The starting design was an antibody Fv modelled against the sulfur carrier protein ThiS from Bacteroidota. Every structure and binding outcome described here was computed, and none was measured in an assay.

Target sequence: MTVNVNNQTKSIVDNSTLKALLEQLNLSADGIAIAINNEIIVKGKWGQTQIHNNDHITIIQATQGG

Starting design: VH: EVQLVESGGGLVQPGGSLRLSCAASGFSISTKDMHWVRQAPGKGLEWVAYILPFAGITYYADSVKGRFTISADTSKNTAYLQMNSLRAEDTAVYYCAREGFGIKDDRVALDYWGQGTLVTVSS VL: DIQMTQSPSSLSASVGDRVTITCRASQSISNLLAWYQQKPGKAPKLLIYSASSLQSGVPSRFSGSRSGTDFTLTISSLQPEDFATYYCQQSFGESWTFGQGTKVEIK

Predicted starting complex, target first:
Amino acid sequence: MTVNVNNQTKSIVDNSTLKALLEQLNLSADGIAIAINNEIIVKGKWGQTQIHNNDHITIIQATQGG
Amino acid sequence: EVQLVESGGGLVQPGGSLRLSCAASGFSISTKDMHWVRQAPGKGLEWVAYILPFAGITYYADSVKGRFTISADTSKNTAYLQMNSLRAEDTAVYYCAREGFGIKDDRVALDYWGQGTLVTVSS
Amino acid sequence: DIQMTQSPSSLSASVGDRVTITCRASQSISNLLAWYQQKPGKAPKLLIYSASSLQSGVPSRFSGSRSGTDFTLTISSLQPEDFATYYCQQSFGESWTFGQGTKVEIK
């Protein structure tokens, strides 16, 4: 299935959860907030939130100093 | 080393206001969700609020909604709890705590805590 | 709110005993449960996250398990420094909640 992530089209496995998508994108950094179709999804629900075809996913990631 | 230091506790009359501060060091609060947790004397822990400072997103316990406001100043690396319309049942030690997060290991928990600051609401 | 029912509220045990504390969630919370230890006059300390994962620096005598909405903290051989109050806590919802605590006392 196809989704939009930060205005970029991505092809993902059907029936993926939000957690599985974030793992596919290799996002492991601190300071991440996620919205699906402009609704914030709290971290505790990422493993159980289903992604649907053509969902608009916004990833907000904080900048870390080194 | 990671440290959290709360300040601003004290004695206040019912209906009064108080602002608590949580000064962080050893990490940037812009990358971490920050929490307040309270404990009334002789009682258990009660979660109060948290903030995602980089996104400005906040959540509150029902017992404090409309009266308390959590905020952060990332330039000062400090989180705040503004407490208004205080009641006797708000008497507690207030802890600030940092959320540790890991997506692969499903870590969502409070890995570092401050020492606490006492708020007493009494006539 | 998701309610966390913790039992027992207190227990007495001897050094070397196996201690088991339970928490039940009022709905599914996946594995998003943590266990904390608190000694008098001190801040809580994280022991277990994600139901069964041991926090760095925590002794291996502590373990956690899950069966559906029932969660268990086990101390395999109680040590003198383990006499404290223990709390479970869910981080699944928008609001977080703690169990009411279990005080572990010297017999």
């Amino acid at each position: 299935m196809t989704v939009n992530v930060n205005n970029q089209t991505k092809s993902i496995v059907d029936n993926s959860t939000l957690k599985a998508l974030l793992e596919q994108l290799n996002l492991s950094a601190d300071g991440i907030a996620i919205a699906i179709n402009n609704e914030i999804i709290v971290k505790g629900k990422w493993g159980q939130t289903q992604i649907h075809n053509n969902d608009h996913i916004t990833i907000i990631q904080a900048t870390q100093g080194g | 080393e990671v440290q959290l230091v709360e300040s601003g506790g004290g004695l206040v009359q019912p209906g009064g206001s108080l602002r608590l501060s949580c000064a962080a060091s050893g990490f940037s609060i812009s990358t971490k969700d920050m929490h307040w947790v309270r404990q009334a004397p002789g009682k258990g822990l009660e979660w109060v609020a948290y903030i995602l400072p980089f996104a400005g997103i906040t959540y509150y316990a029902d017992s404090v909604k409309g009266r308390f406001t959590i905020s952060a100043d990332t330039s000062k690396n400090t989180a705040y709890l503004q407490m208004n319309s205080l009641r006797a049942e708000d008497t507690a030690v207030y802890y600030c705590a940092r959320e540790g997060f890991g997506i692969k290991d499903d870590r969502v928990a409070l890995d570092y805590w401050g020492q606490g600051t006492l708020v007493t609401v009494s006539s | 709110d998701i309610q966390m029912t913790q039992s027992p509220s207190s227990l007495s045990a001897s050094v070397g005993d196996r201690v088991t504390i339970t928490c039940r969630a009022s709905q599914s919370i996946s594995n998003l449960l943590a266990w904390y230890q608190q000694k008098p006059g001190k801040a809580p300390k994280l022991l277990i996250y994600s139901a069964s994962s041991l926090q760095s620096g925590v002794p291996s005598r502590f373990s956690g398990s899950r069966s559906g909405t029932d969660f268990t903290l086990t101390i395999s051989s109680l040590q003198p420094e383990d006499f404290a109050t223990y709390y479970c806590q869910q981080s699944f919802g928008e609001s977080w909640t703690f169990g009411q605590g279990t005080k572990v006392e010297i017999k």

Binder residues carry H: for the heavy chain or L: for the light chain and are numbered sequentially along each, while target residues have no prefix.

H:Phe54 lay on a mostly nonpolar patch comprising Gly31, Ile32, Ala33, Ile60 and Ala62, while H:Phe101 and H:Ile103 met Trp46. Salt bridges joined H:Asp33 and H:Glu99 to Lys43, H:Asp106 to Lys19, and H:Lys32 to Asp30. The light chain covered Val42, Gly44, Lys45 and Gln48. This design was the first reference, meaning the best design so far, on which each swap was made.

## Trial 1: H:E99D

In summary, H:E99D was a large predicted setback. This CDR-H3 residue kept its salt bridge to Lys43, while H:Phe54 lost Ala33 and H:Ile103 gained Leu27. Aspartate is one methylene shorter than glutamate, so reaching the lysine may have pulled the interface out of register.

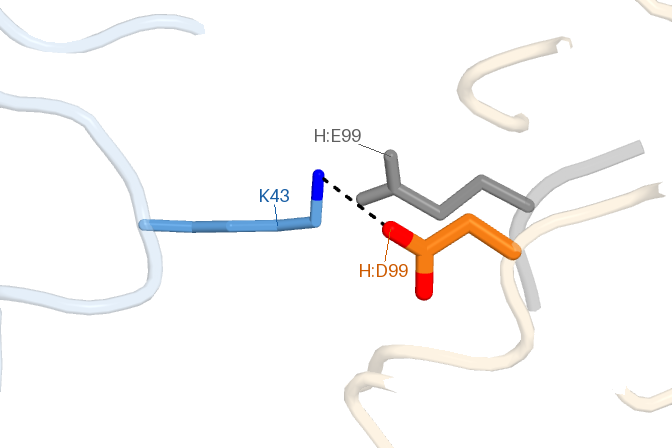
H:E99D is shown with the old side chain in gray, the new one in orange and target Lys43 in blue. In every panel, a dashed line is a polar contact in that particular model; only those that persist from model to model count as bonds in the text.

## Trial 2: H:I57L

Once H:I57L was made, the binder was predicted to grip about as tightly as the reference. Both isomers rested against Ile40 from CDR-H2, although H:Phe54 lost Ala33. The contact appeared to tolerate either branching pattern, and isoleucine stayed.

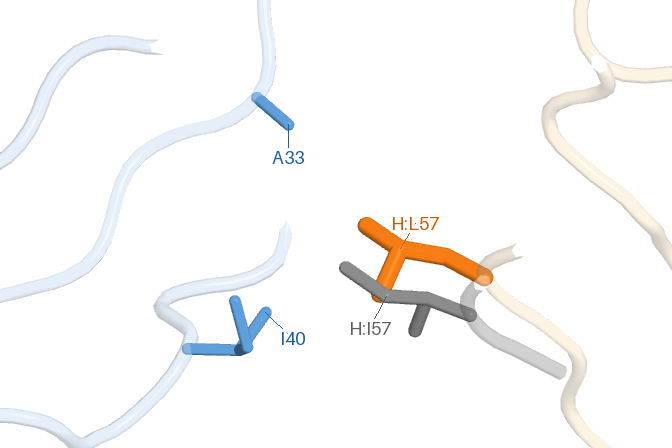
H:I57L is shown with target Ala33 and Ile40.

## Trial 3: H:T31Y

Introducing H:T31Y left predicted affinity essentially unchanged. This CDR-H1 position kept its contact with Gln64 and its main-chain hydrogen bond to Gly31, and the tyrosine also reached Asp30 and Ala62. Covering more surface brought no evident benefit, and the swap was dropped.

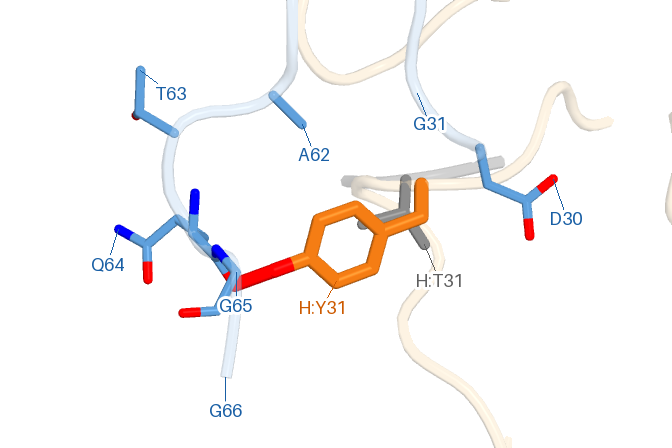
H:T31Y is shown with target residues including Asp30, Gly31, Ala62 and Gln64.

## Trial 4: H:S30R

What H:S30R did to modelled binding was strengthen it. In CDR-H1, serine had only grazed Ala62 and Thr63, and arginine extended that light contact to Gln64. H:Thr31 settled against Gly31, while H:Phe54 lost Ala33. The longer polar side chain may have reached this target segment more readily, though these small changes did not clearly explain the gain. The variant became the reference.

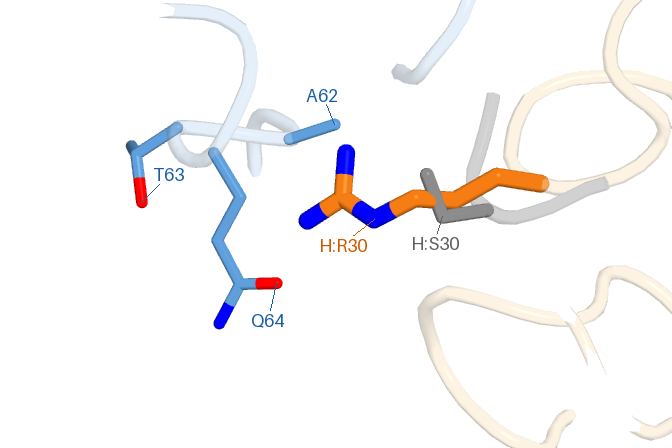
H:S30R is shown with target Ala62, Thr63 and Gln64.

## Trial 5: L:F92Y

Benchmarked against the reference, L:F92Y ranked about equally for predicted binding. The CDR-L3 ring remained on Lys45 and Gln48 and added Gly44, while H:Arg30 gained a hydrogen bond to Thr63. Either aromatic seemed to suit this helical surface, and phenylalanine stayed.

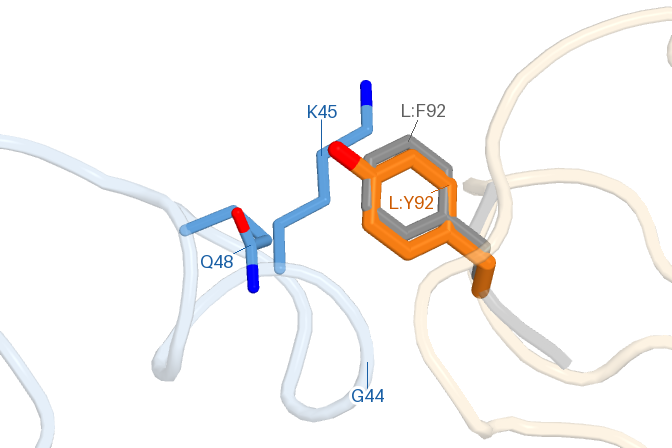
L:F92Y is shown with target Gly44, Lys45 and Gln48.

## Trial 6: H:I103P

The computed verdict on H:I103P was a setback. Isoleucine had touched Lys19, Glu23, Ala29 and Trp46, with a hydrogen bond from its backbone to Lys19. Proline held no lasting contact, and L:Ser30 also let go of Gln48. Because proline restricts the backbone and lacks an amide hydrogen, it may have reshaped CDR-H3. It was discarded.

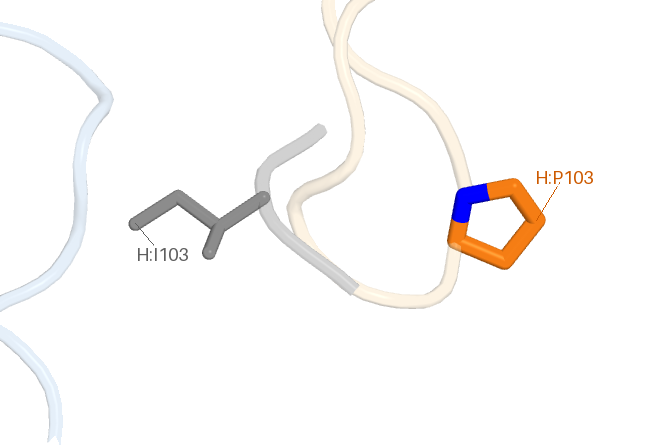
H:I103P is shown with the earlier binder overlaid on the new pose.

## Trial 7: H:D106S

With H:D106S in place, the binder was expected to grip far more loosely than the reference. The CDR-H3 aspartate had formed a salt bridge with Lys19, which a neutral serine cannot do. That loss was a plausible cause, but the variant could not be placed reliably on the target, so its contacts were unknown. Aspartate stayed.

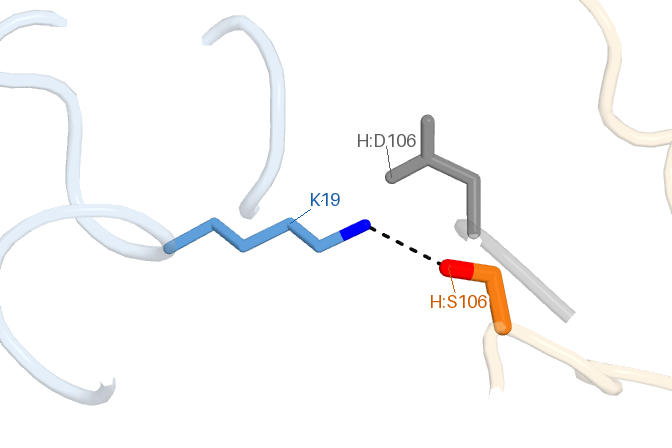
H:D106S is shown with target Lys19.

## Trial 8: L:L32Y

Introducing L:L32Y decreased predicted affinity. Old and new CDR-L1 residues both lay against Gly44, so the contacts alone gave no explanation. A residue facing glycine approaches the target backbone directly, and tyrosine may have been too bulky there. It was not kept.

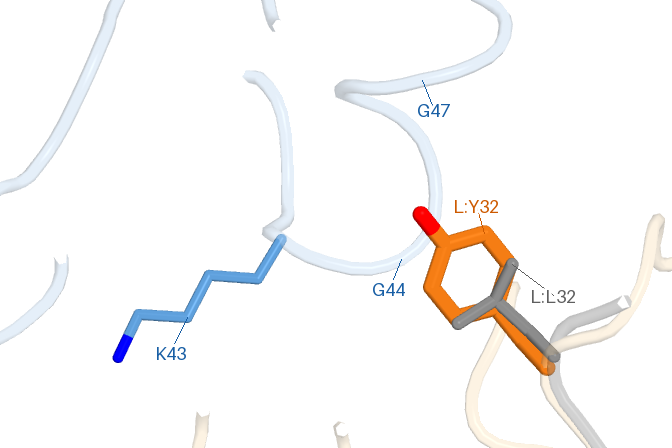
L:L32Y is shown with target Lys43, Gly44 and Gly47.

## Trial 9: H:Y59W

The effect of H:Y59W was to leave modelled binding much as it was. Tryptophan covered Val42 from CDR-H2 as tyrosine had, and L:Glu94 gained a salt bridge to Lys45. Such a bridge can add little when water solvates the separate charges well. The reference was unchanged.

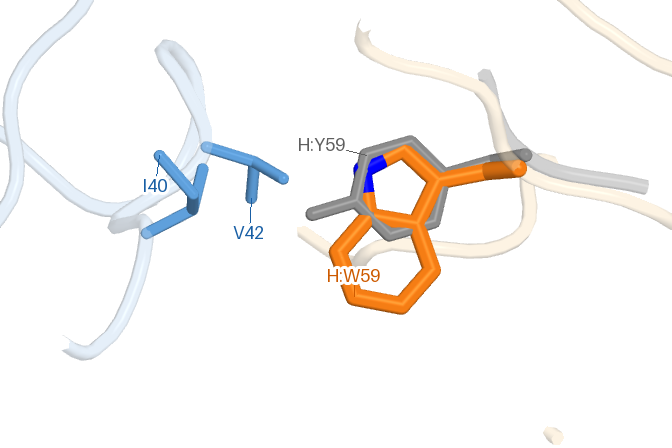
H:Y59W is shown with target Ile40 and Val42.

## Trial 10: H:K32N

Set against the reference, H:K32N ranked about level for predicted binding. The CDR-H1 salt bridge to Asp30 vanished, asparagine found no stable partner, and H:Ile103 no longer packed against Lys19. This charge pair therefore seemed dispensable, although lysine was retained.

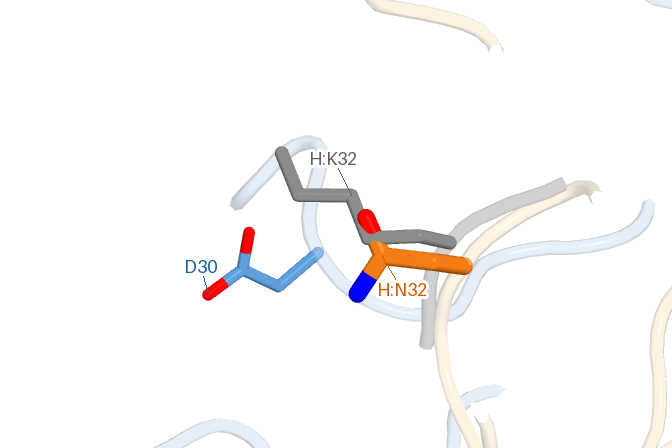
H:K32N is shown with target Asp30.

## Trial 11: L:L32I

In summary, L:L32I was a predicted improvement. Isoleucine only brushed Gly44, where leucine had packed against it, and the backbone of H:Lys104 gained a hydrogen bond to Lys19. Together with the tyrosine result, this suggested that less crowding at Gly44 let the binder seat better. The swap joined H:S30R in the reference.

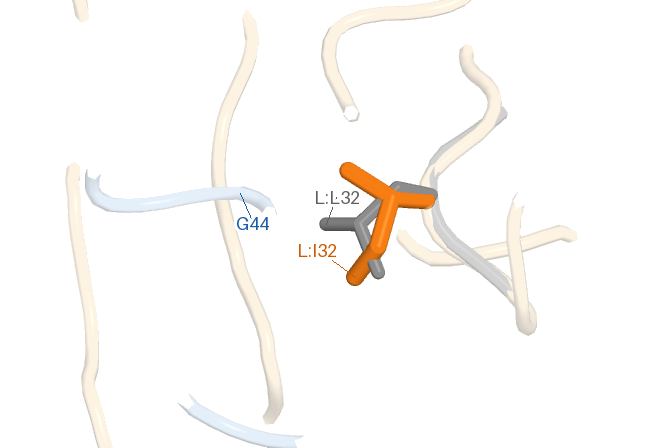
L:L32I is shown with target Gly44.

## Trial 12: L:N31S

Once L:N31S was made, the computed grip was about as tight as that of the reference. Neither residue at this CDR-L1 position engaged the target consistently, which probably explained the indifference. Asparagine stayed.

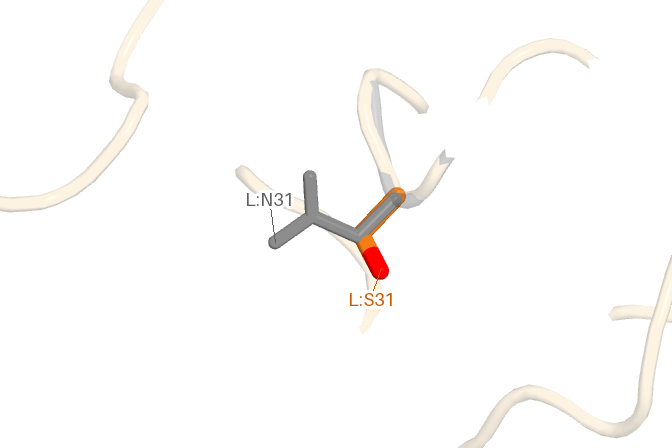
The site of L:N31S is shown in close-up.

## Trial 13: H:D106L

Introducing H:D106L lowered predicted affinity. Leucine still lay against Lys19 but could not form the salt bridge, and a regained main-chain hydrogen bond between H:Thr31 and Gly31 did not compensate. As with serine, the missing charge was the likely cost, perhaps softened here by nonpolar contact with the lysine. The swap was rejected.

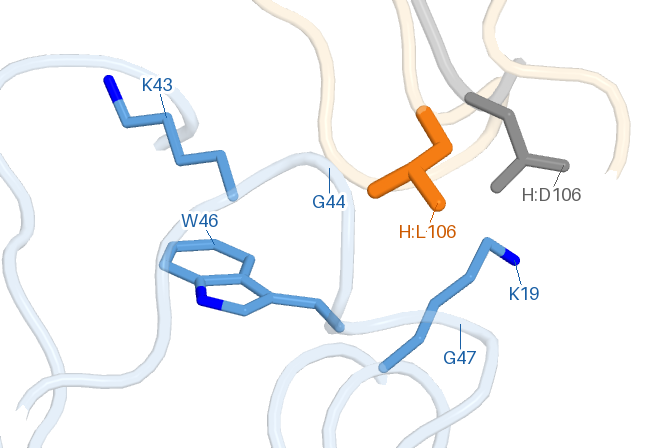
H:D106L is shown with target residues including Lys19, Lys43 and Trp46.

## Trial 14: H:V108D

What H:V108D did to modelled binding was weaken it greatly. The CDR-H3 valine had only skimmed Lys43 and Gly44, and aspartate made no persistent contact, even with that lysine. H:Phe101 meanwhile lost Trp46 and gained Asp30. An unpaired charge near the acids already surrounding Lys43 may have disturbed the loop. Valine stayed.

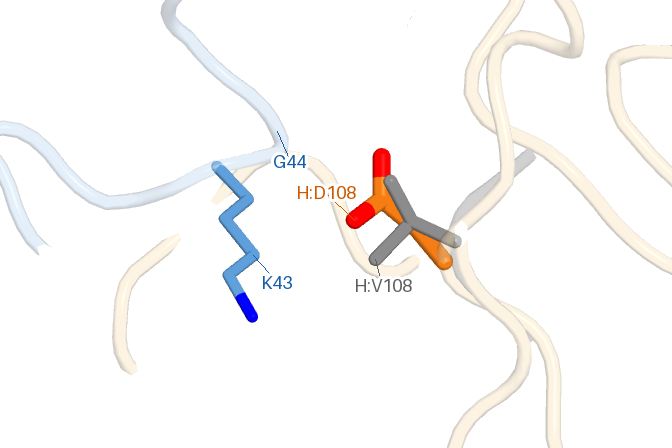
H:V108D is shown with target Lys43 and Gly44.

## Trial 15: H:T31S

Benchmarked against the reference, H:T31S ranked about equally for computed binding. Packing against Gly31 gave way to a main-chain hydrogen bond, while H:Arg30 lost its bond to the Thr63 backbone. As with tyrosine, the identity of this side chain seemed to matter little, and threonine remained.

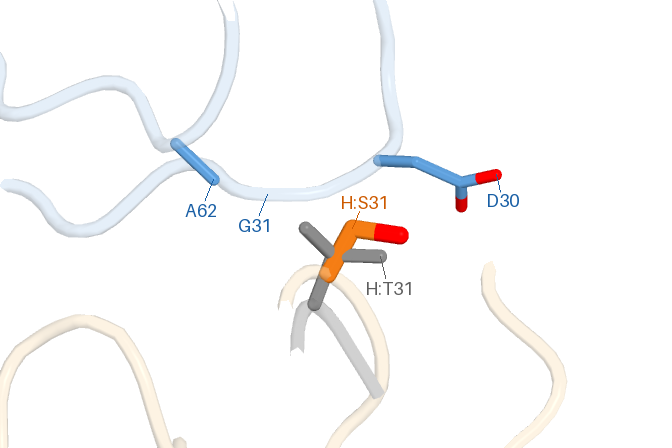
H:T31S is shown with target Asp30, Gly31 and Ala62.

## Trial 16: H:F101L

The computed verdict on H:F101L was a setback. Leucine in CDR-H3 kept Ala29 and Lys43 but lost Trp46, and the backbone bond from H:Lys104 to Lys19 disappeared. H:Thr31 gained its main-chain bond to Gly31 and H:Lys32 packed against Asp30, apparently without offsetting the losses. Leucine was not adopted.

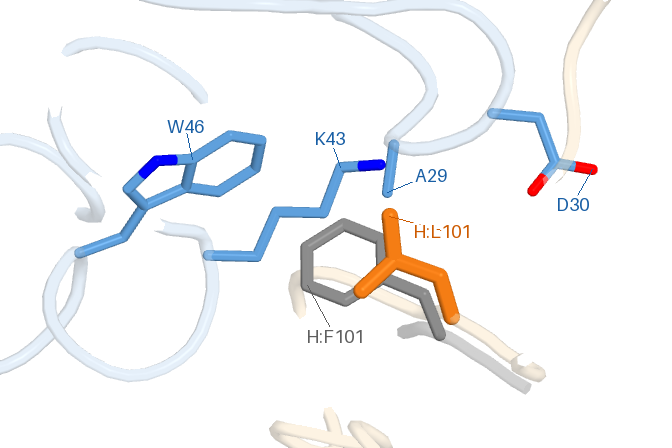
H:F101L is shown with target Ala29, Asp30, Lys43 and Trp46.

## Trial 17: H:F101T

Once H:F101T was made, the binder was predicted to grip more tightly than the reference. Like leucine, threonine kept Ala29 and Lys43 and gave up Trp46, so losing that contact could not alone explain the leucine result. The same CDR-H1 gains appeared, but here H:Thr31 also met Asp30 and the H:Lys104 bond to Lys19 survived. A small, β-branched residue may have allowed a closer approach without unsettling CDR-H3. The swap was kept.

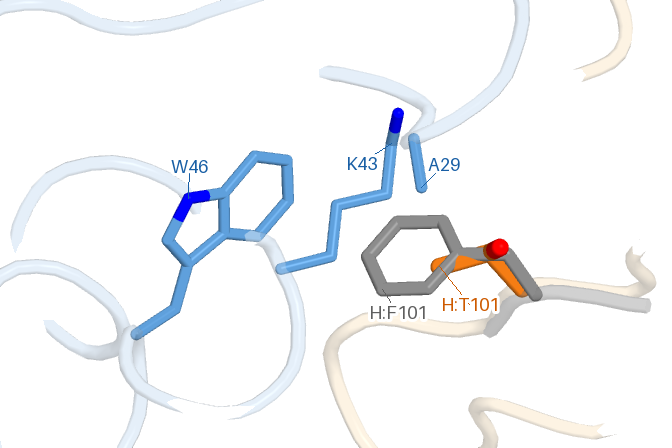
H:F101T is shown with target Ala29, Lys43 and Trp46.

## The resulting design

The best design carried H:S30R+H:F101T+L:L32I. It ranked far above the start for predicted binding, and its interface was modelled with confidence.

Final design: VH: EVQLVESGGGLVQPGGSLRLSCAASGFSIRTKDMHWVRQAPGKGLEWVAYILPFAGITYYADSVKGRFTISADTSKNTAYLQMNSLRAEDTAVYYCAREGTGIKDDRVALDYWGQGTLVTVSS VL: DIQMTQSPSSLSASVGDRVTITCRASQSISNILAWYQQKPGKAPKLLIYSASSLQSGVPSRFSGSRSGTDFTLTISSLQPEDFATYYCQQSFGESWTFGQGTKVEIK

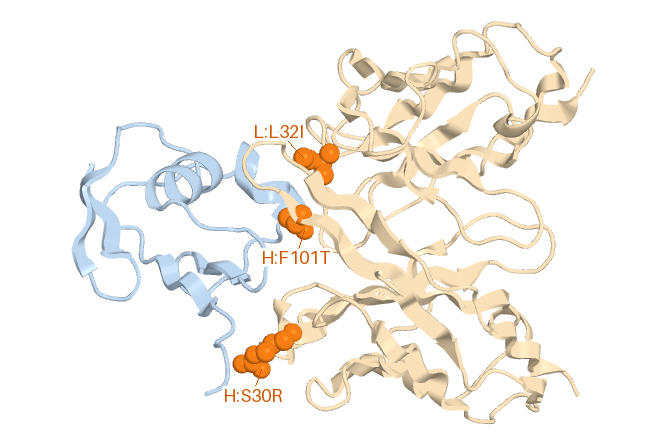
The whole final complex is shown with the target in pale blue, the binder in pale orange and the side chains changed from the start as orange spheres.

The predictions favored acidic side chains that could reach the target's lysines: aspartate at H:106 for Lys19, and glutamate over aspartate at H:99. In the final model, however, the salt bridge to Lys43 came from H:Asp33, which was never varied. Nonpolar contact was carried by H:Ile103, on Leu22, Glu23, Ser28, Ala29 and Trp46, and by the likewise untested H:Phe54 on the patch around Ile32 and Ile60.

Around these contacts, the models preferred arginine at H:30, which ended up hydrogen bonded to Thr63, compact threonine at H:101 against Ala29 and Lys43, and isoleucine at L:32 against Gly44. Either aliphatic residue tried served at H:57, as did either aromatic at H:59 and L:92, while H:31, H:32 and L:31 tolerated their swaps. The changes to avoid were shortening H:Glu99, neutralizing H:Asp106, and placing aspartate at H:108, proline at H:103, leucine at H:101 or tyrosine at L:32. Overall, predicted binding seemed to depend more on the fit and charge of each side chain than on how much of the target it touched.